# Side-chain swaps in a nanobody against an HPt domain

Target, an HPt domain-containing protein from the Bacteroidota/Chlorobiota group: MKIPDDPFVQELLPEFIDTWMDDLQNNMPKYLESKNSTELYRLAHTLKGSCLQFGLDEIAAKGIELMEYAKNEEWSKANEIANSLLGLFKNAKDFLIEKGLYEIE

Starting binder, a 126-residue nanobody: EVQLQASGGGLVQAGGSLRLSCAASGRPVSDYTMAWFRQAPGKEREFVTAITRLYGRTSYTDSVKGRFTISRDNAKNTVYLEMNSLKPEDTAVYYCATIRYPGYGGLYDPDYYEYWGQGTQVTVSS

In silico complex, binder last:
């Protein structure tokens, strides 16, 4: 994970992580349950782009896979990817906690 | 896809007050970090203020701290910019903009914002 040098950007890292974890728990399951391929593809595309910025390459790679599964309506594979994502963000959160860069005011 | 409509600009004397509104449609404002940018003639768009999506943290550029207040009303699907003690230097077109996730550019880089409202003109006379 690439930590930005700007302290104001560093202060936003908890918001970045927690917003994604919230969407993975509350929005992505809705798209999977309703088989909403358009919204799932859009969310996966954003996951890839936003995570690449911070060097979260494994998550970004899963975003690419999820885009393909959403486009092709491969729902079993899409669910498998979705189930792995929360754990990966939890790892990123733990890294930031260890660095003292995860503070919620 | 969210659509944004900024309003509330006008002509005001130095020391006066205005309230800008950014009304959203298509999606809730609670899905976004919301920001105000401004652009004076011959200058680049510059960050004014933002309110973050999840934790509601506010950030202000130094020149407006203590004078401007951003707020969000989820029931009206609208973000406000309360502007007090206006100065001629505040004269600009004001734009509201959204992102879902703060990026590597933080809150300040307009290139990271996804959706933009039309601007509303604020003119502060001396």
């Amino acid at each position: 994970m690439k930590i930005p040098d700007d302290p104001f950007v560093q202060e936003l890292l908890p918001e970045f992580i927690d917003t994604w974890m919230d969407d993975l728990q509350n929005n992505m399951p809705k798209y999977l349950e309703s088989k909403n391929s358009t919204e799932l593809y859009r969310l996966a595309h954003t996951l890839k782009g936003s995570c690449l910025q911070f060097g979260l390459d494994e998550i970004a790679a899963k975003g690419i896979e999820l885009m393909e599964y959403a486009k092709n309506e491969e729902w079993s594979k899409a669910n498998e990817i979705a189930n792995s994502l929360l754990g990966l963000f939890k790892n990123a959160k733990d890294f930031l906690i260890e660095k003292g860069l995860y503070e919620i005011e | 896809e969210v659509q944004l409509q900024a309003s509330g600009g006008g002509l005001v004397q130095a020391g006066g007050s205005l309230r800008l509104s950014c009304a959203a449609s298509g999606r809730p404002v609670s899905d976004y970090t919301m920001a105000w940018f401004r652009q004076a003639p011959g200058k680049e768009r510059e960050f004014v203020t933002a309110i973050t999506r999840l934790y509601g943290r506010t950030s202000y550029t130094d020149s407006v701290k203590g004078r401007f207040t951003i707020s969000r009303d989820n029931a009206k699907n609208t973000v406000y910019l309360e502007m007090n003690s206006l100065k001629p230097e505040d004269t600009a077109v004001y734009y509201c903009a959204t992102i879902r996730y703060p990026g590597y550019g933080g809150l300040y880089d307009p290139d990271y914002y996804e959706y933009w409202g039309q601007g509303t003109q604020v003119t502060v006379s001396s």

The site is mostly helical. It includes the target's acidic Glu15, Asp18 and Asp23, its nonpolar Leu12, Phe16, Trp20 and Phe54, and a loop near its N-terminus. The nanobody meets it mainly through CDR2 and CDR3. Numbering is sequential along each chain and follows no antibody scheme.

All structures and outcomes here are computed predictions, untested by experiment. Each mutant is compared with the parent sequence, meaning the best design so far.

## Tyrosine 55 to asparagine

Should the binder carry tyrosine 55 to asparagine, its predicted affinity falls. In CDR2, Tyr55 lies against the target's Pro14, Glu15, Asp18 and Ile104, hydrogen bonding to Asp18 and, through backbone, to Glu15. Asn55 only grazes target Glu11. The binder's Thr52 also loses its hydrogen bond and Arg53 its salt bridge, which suggests that the large ring helps seat the whole loop. The parent sequence stays.

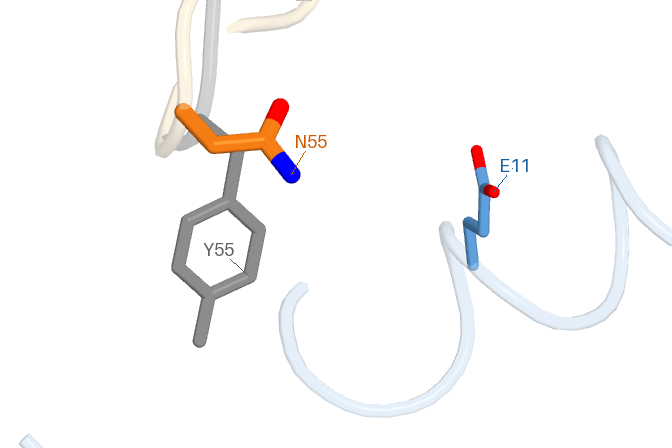
Tyrosine 55 to asparagine near target Glu11, with the old binder laid onto the new pose, the old side chain gray, the new one orange and target residues blue. Dashes in these pictures mark polar contacts in a single prediction; only those that persist from model to model count as bonds in the text.

## Arginine 53 to tyrosine and leucine 54 to asparagine

Arginine 53 to tyrosine with leucine 54 to asparagine: predicted binding is down against the parent sequence. Both new CDR2 residues hydrogen bond to target Thr19, but Arg53's salt bridge to target Asp23 and Leu54's packing on target Asp18 are gone. Neutral hydrogen bonds may be poor compensation, though the two effects cannot be separated. Neither swap is kept.

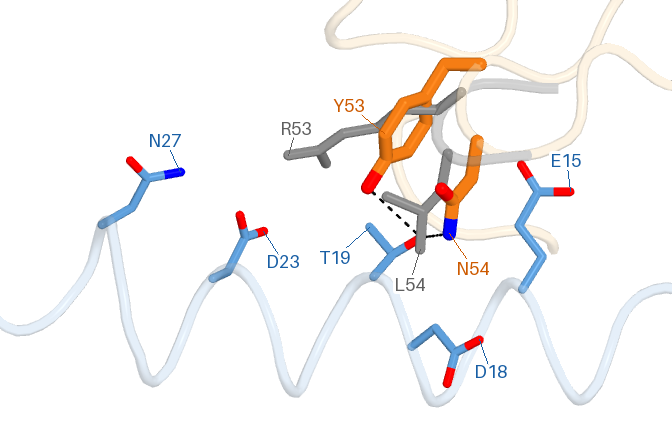
Arginine 53 to tyrosine and leucine 54 to asparagine, with target Glu15, Asp18, Thr19 and Asp23.

## Arginine 27 to asparagine and tyrosine 112 to threonine

The mutant combining arginine 27 to asparagine and tyrosine 112 to threonine is predicted to be affinity-preserving. Arg27 in CDR1 only brushes target Tyr31, while Tyr112 in CDR3 rests on target Gln53. Neither replacement holds a steady contact, so both positions appear peripheral. With no gain, the parent sequence stands.

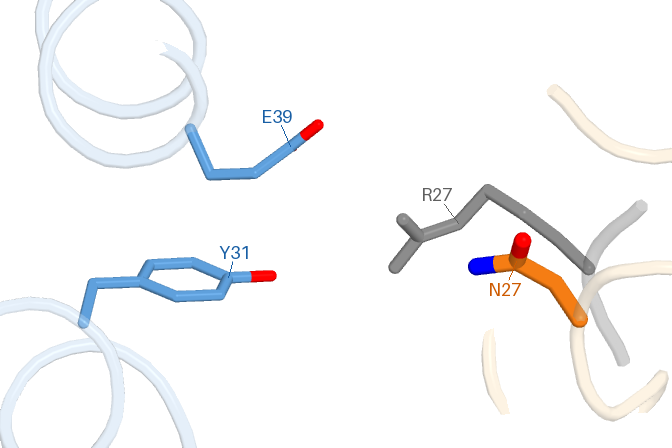
Arginine 27 to asparagine, with target Tyr31 and Glu39.

## Tyrosine 104 to phenylalanine

With tyrosine 104 to phenylalanine, the binder's affinity is expected to rise. This CDR3 ring keeps its packing on the target's Pro4, Gln53 and Phe54 and its backbone hydrogen bond to Gln53, and now also reaches target Lys2 and Ile3. A hydroxyl is costly to bury without a partner, so removing it plausibly lets the ring settle against this largely nonpolar patch. Phe104 enters the parent sequence.

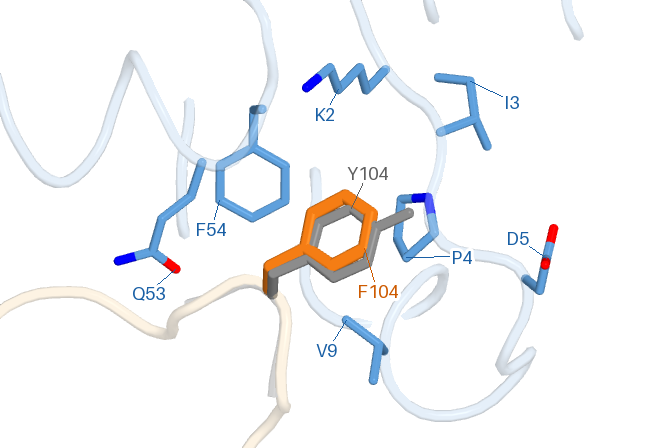
Tyrosine 104 to phenylalanine among target Lys2, Ile3, Pro4, Gln53 and Phe54.

## Arginine 27 to asparagine

Arginine 27 to asparagine alone: modelled binding is flat. In the current parent sequence, Arg27 forms a salt bridge with target Glu39, which Asn27 gives up without finding another steady partner. A charge pair at the rim may be worth little because water competes for both groups. Arg27 is retained.

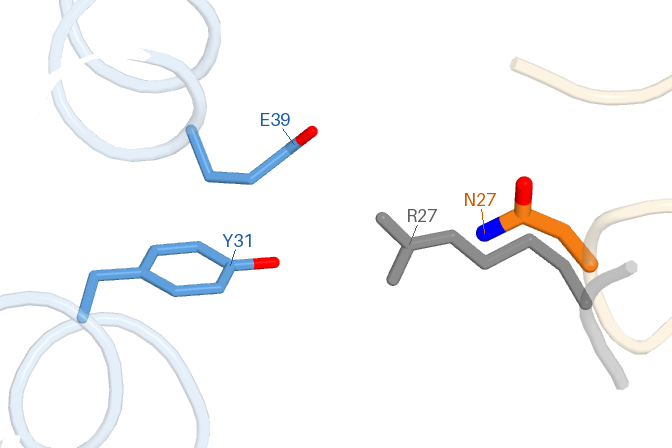
Arginine 27 to asparagine, shown with the target's Tyr31 and Glu39.

## Arginine 53 to threonine

The arginine 53 to threonine mutant is computed to be affinity-lowering. Thr53 preserves the backbone hydrogen bond to target Glu15 but loses both the packing on target Thr19 and the salt bridge to target Asp23. The binder's Arg100 picks up target Thr19 and Asp22, apparently without making up the difference. Position 53 seems to need reach and charge, and arginine stays.

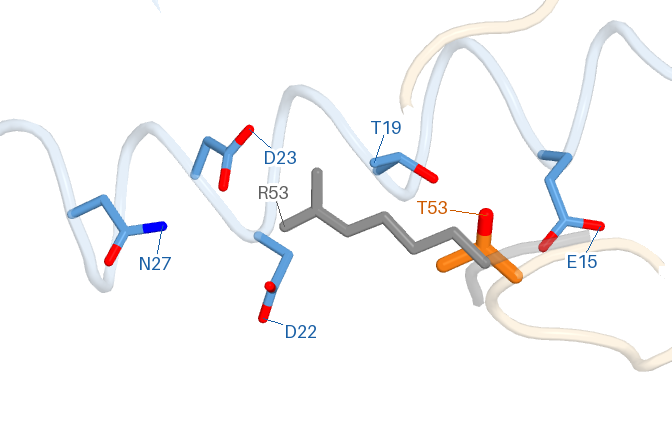
Arginine 53 to threonine, with target Glu15, Thr19, Asp22 and Asp23.

## Tyrosine 55 to asparagine alongside Phe104

Should the Phe104 binder carry tyrosine 55 to asparagine, its predicted affinity falls sharply. Asn55 has no lasting contact in place of the ring's packing and hydrogen bonds. Once again, the binder's Thr52 loses its hydrogen bond to target Glu15, and Arg53 its salt bridge to target Asp23. The repeat supports reading Tyr55 as an anchor for CDR2, and the swap is dropped.

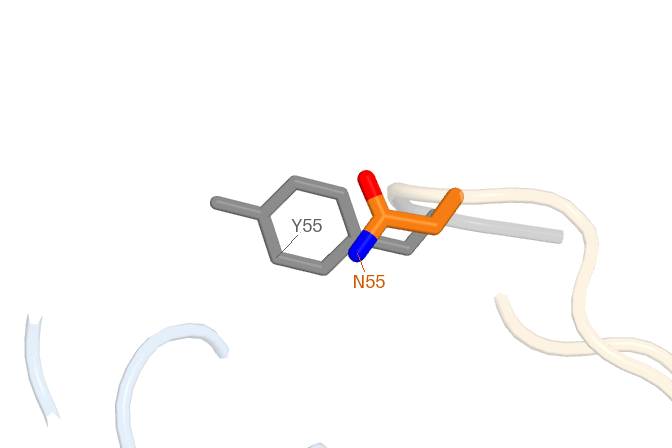
Tyrosine 55 to asparagine, with the old binder laid onto the new pose and no target residue near enough to draw.

## Leucine 54 to glutamate

Leucine 54 to glutamate on the binder: predicted binding is down. Glu54 keeps leucine's backbone hydrogen bond to target Glu15 and lies against target Glu15 and Asp18, but brings a negative charge close to target Asp22. Repulsion from this acidic face is the likely cost. Leu54 remains.

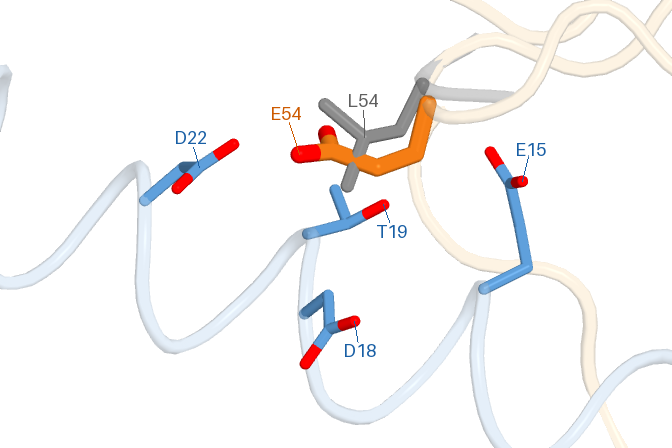
Leucine 54 to glutamate beside target Glu15, Asp18, Thr19 and Asp22.

## Threonine 33 to isoleucine and proline 102 to leucine

The mutant with threonine 33 to isoleucine and proline 102 to leucine is predicted to be affinity-enhancing. Position 33 in CDR1 only skims target Glu15 either way. In CDR3, Pro102 touches the target's Leu12, Glu15 and Phe16, whereas Leu102 confines itself to the nonpolar Leu12 and Phe16. The binder's Arg57 also gains contact with target Leu12. A better hydrophobic fit is plausible, but neither swap can be credited alone. Both join the parent sequence.

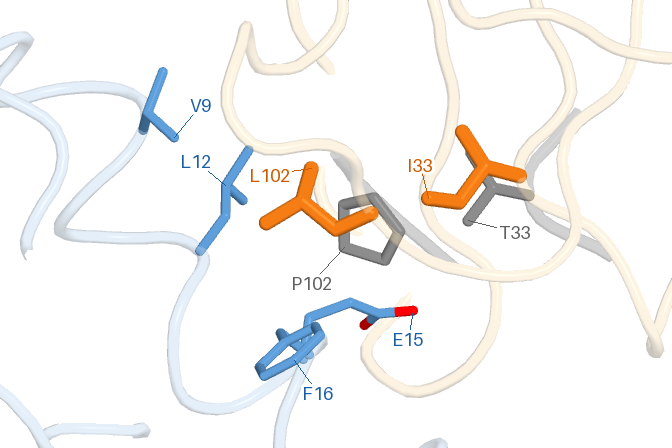
Proline 102 to leucine and threonine 33 to isoleucine, with target Val9, Leu12, Glu15 and Phe16.

## Tyrosine 101 to glycine

With tyrosine 101 to glycine, expected affinity drops steeply. Tyr101 in CDR3 packs against the target's Thr19, Trp20, Asp23 and Thr46 and hydrogen bonds to Asp23. The mutant cannot be placed on the target with confidence, so its contacts are unknown. Glycine probably both vacates this space and loosens the loop. Tyr101 is kept.

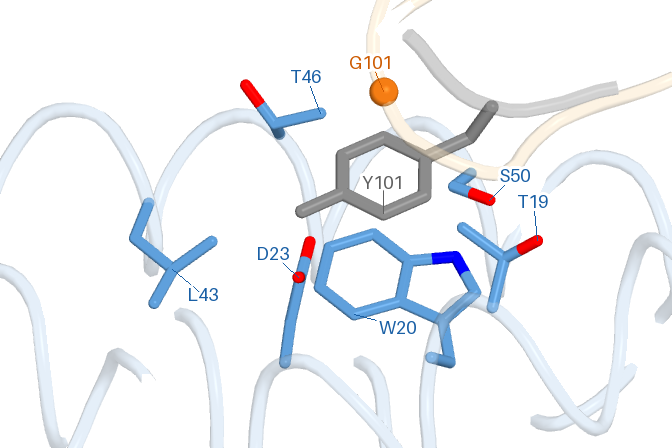
Tyrosine 101 to glycine, with the mutant laid onto the earlier design's pose near target Thr19, Trp20, Asp23 and Thr46.

## Arginine 53 to lysine and glycine 105 to alanine

Arginine 53 to lysine with glycine 105 to alanine: computed binding is down. Lys53 retains the contacts with target Glu15 and Thr19 but misses the salt bridge to target Asp23. Position 105 in CDR3 just brushes target Val9 before and after. Arginine's longer, forked head may matter beyond its charge, although the alanine could contribute too. Neither swap carries forward.

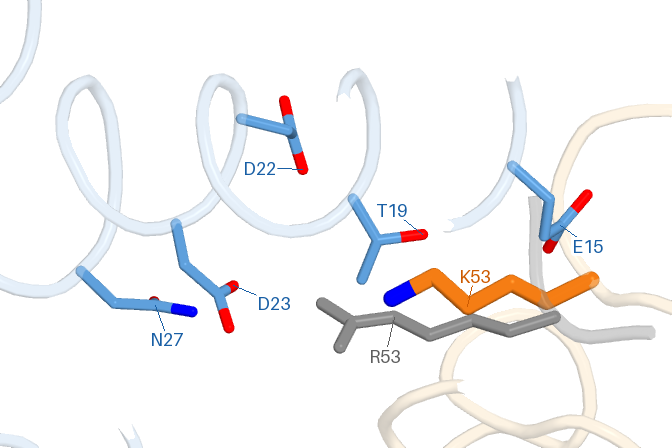
Arginine 53 to lysine, with target Glu15, Thr19, Asp22 and Asp23.

## Threonine 52 to serine

The threonine 52 to serine mutant is predicted to be strongly affinity-lowering. Ser52 still hydrogen bonds to target Glu15 but no longer packs against it. Nearby in CDR2, Tyr55 loses its contact with target Pro14 and its backbone hydrogen bond to Glu15. Threonine's methyl group may both fill space and hold the loop in shape. The parent sequence is unchanged.

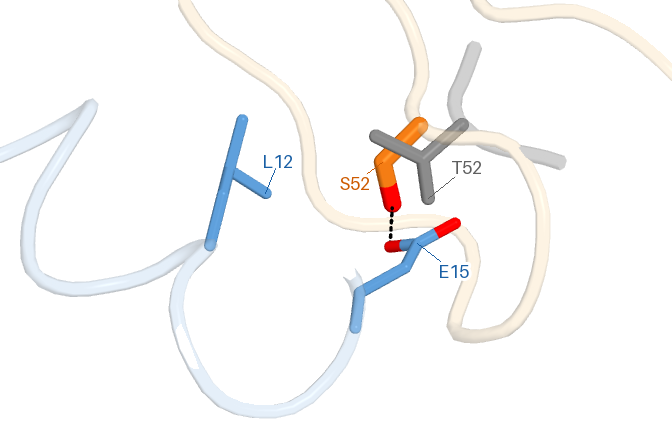
Threonine 52 to serine next to target Leu12 and Glu15.

## Glycine 105 to arginine

Should the binder carry glycine 105 to arginine, its modelled affinity holds steady. Like glycine, Arg105 makes only glancing contact with target Val9, and the binder's Arg53 gains a salt bridge to target Asp22 without evident benefit. Room for so large a residue hints that lysine, more than alanine, accounts for the earlier paired loss. Gly105 stays.

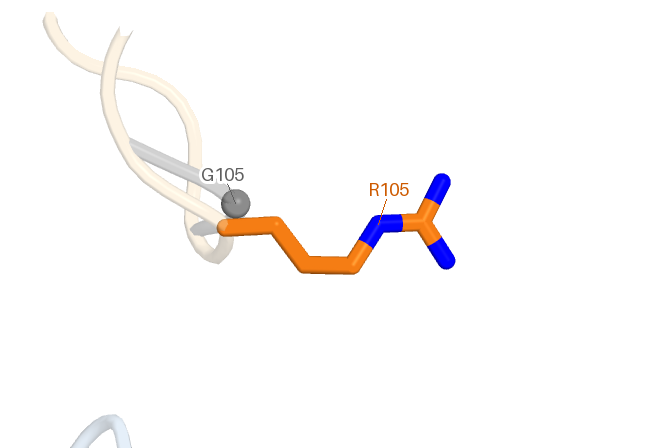
Glycine 105 to arginine, with no target residue close enough to be shown.

## Leucine 102 to tyrosine

Leucine 102 to tyrosine on the binder: predicted binding is far down. Tyr102 still lies on target Leu12 and Phe16 and adds hydrogen bonds to the backbone of target Leu12 and Leu13. However, the binder's Tyr55 loses target Pro14, and its Arg100 loses a salt bridge to target Asp23. The long, polar-tipped ring may displace its neighbours from a site better suited to a compact nonpolar residue. Leu102 is retained.

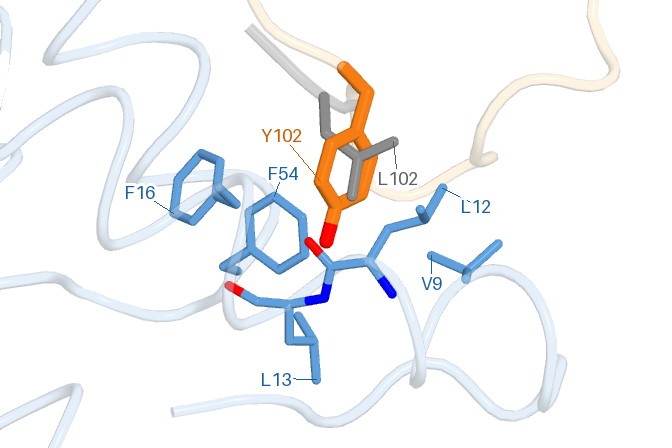
Leucine 102 to tyrosine among target Val9, Leu12, Leu13, Phe16 and Phe54.

## Arginine 27 to histidine and glycine 106 to alanine

The mutant pairing arginine 27 to histidine with glycine 106 to alanine is computed to be strongly affinity-lowering. Neither residue at 27 has a steady contact here, and Ala106 loses only glycine's faint touch on target Val9. The contacts do not explain so large a drop. Since position 27 tolerates asparagine, CDR3 may need glycine's backbone freedom at 106, but that swap is not isolated. Both are discarded.

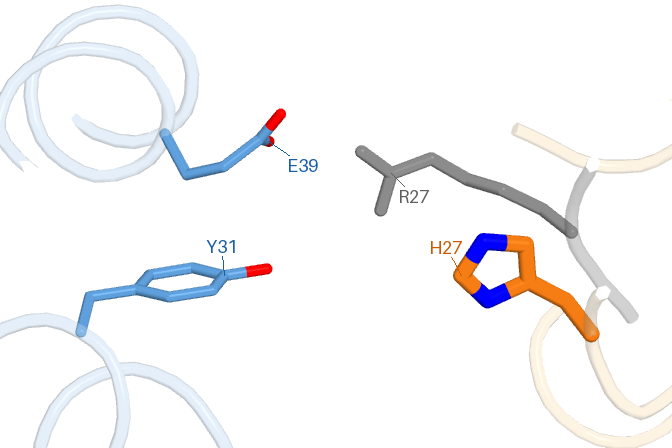
Arginine 27 to histidine, with target Tyr31 and Glu39.

## Isoleucine 33 to valine and leucine 54 to valine

With isoleucine 33 to valine and leucine 54 to valine, affinity is expected to fall a long way. Val33 remains at the fringe of target Glu15. Val54 keeps leucine's contacts and adds packing on target Glu15 and Thr19. Elsewhere, the binder's Arg57 loses target Leu12 and its Leu102 loses target Phe16. The shorter side chains may shift how the loops sit, though their shares are unknown. The parent sequence stands.

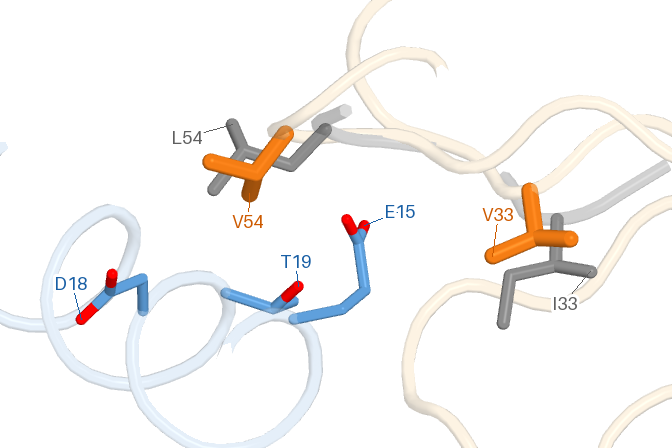
Leucine 54 to valine and isoleucine 33 to valine, with target Glu15, Asp18 and Thr19.

## Tyrosine 108 to glutamate

Tyrosine 108 to glutamate on the binder: predicted binding is up. Tyr108 in CDR3 only grazes target Asp6 and Phe8, and Glu108 has no steady partner, so the contacts do not account for the gain. A charged residue may simply suit an exposed position better than a ring does. Glu108 is adopted.

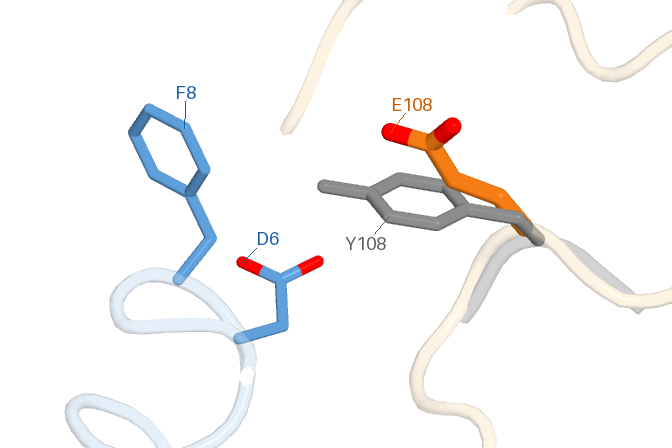
Tyrosine 108 to glutamate near target Asp6 and Phe8.

## What this target wants from a binder

The best design carries Ile33, Leu102, Phe104 and Glu108. It is predicted to bind far better than the starting nanobody, with a confidently modelled interface.

Final sequence: EVQLQASGGGLVQAGGSLRLSCAASGRPVSDYIMAWFRQAPGKEREFVTAITRLYGRTSYTDSVKGRFTISRDNAKNTVYLEMNSLKPEDTAVYYCATIRYLGFGGLEDPDYYEYWGQGTQVTVSS

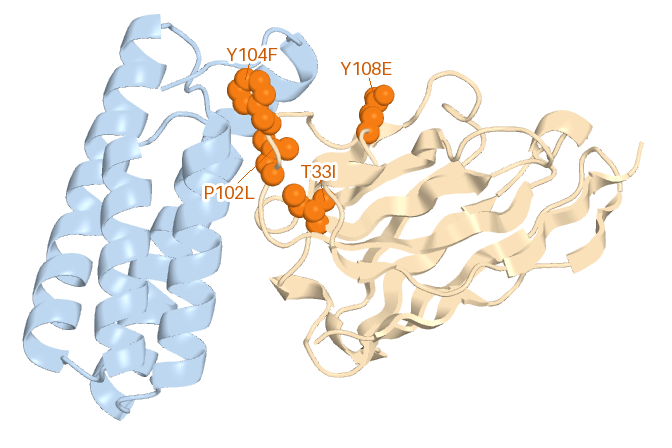
The whole final complex, with the target pale blue, the binder pale orange and the side chains that differ from the start as orange spheres.

Against the acidic helix face, the predictions favor the original CDR2. Thr52 offers target Glu15 both a hydroxyl and packing, Arg53 reaches target Asp23, uncharged Leu54 rests on target Glu15 and Asp18, and Tyr55 adds a broad ring that hydrogen bonds to Asp18.

In CDR3, they favor tyrosine at 101 against target Trp20 and Asp23, a compact hydrophobic residue such as leucine at 102 against target Leu12, Phe16 and Phe54, and phenylalanine at 104 between the target's N-terminal loop and its Gln53 and Phe54. Binder positions 27, 105 and 112 look more forgiving. Glutamate is favored at 108 for unclear reasons, while Ile33 and Gly106 are supported only by paired swaps.

The predictions argue against shrinking binder residues 52, 53, 55 or 101, placing a negative charge at 54, or putting tyrosine at 102. On this target, new hydrogen bonds do not appear to repay the loss of existing packing or of the salt bridge to Asp23.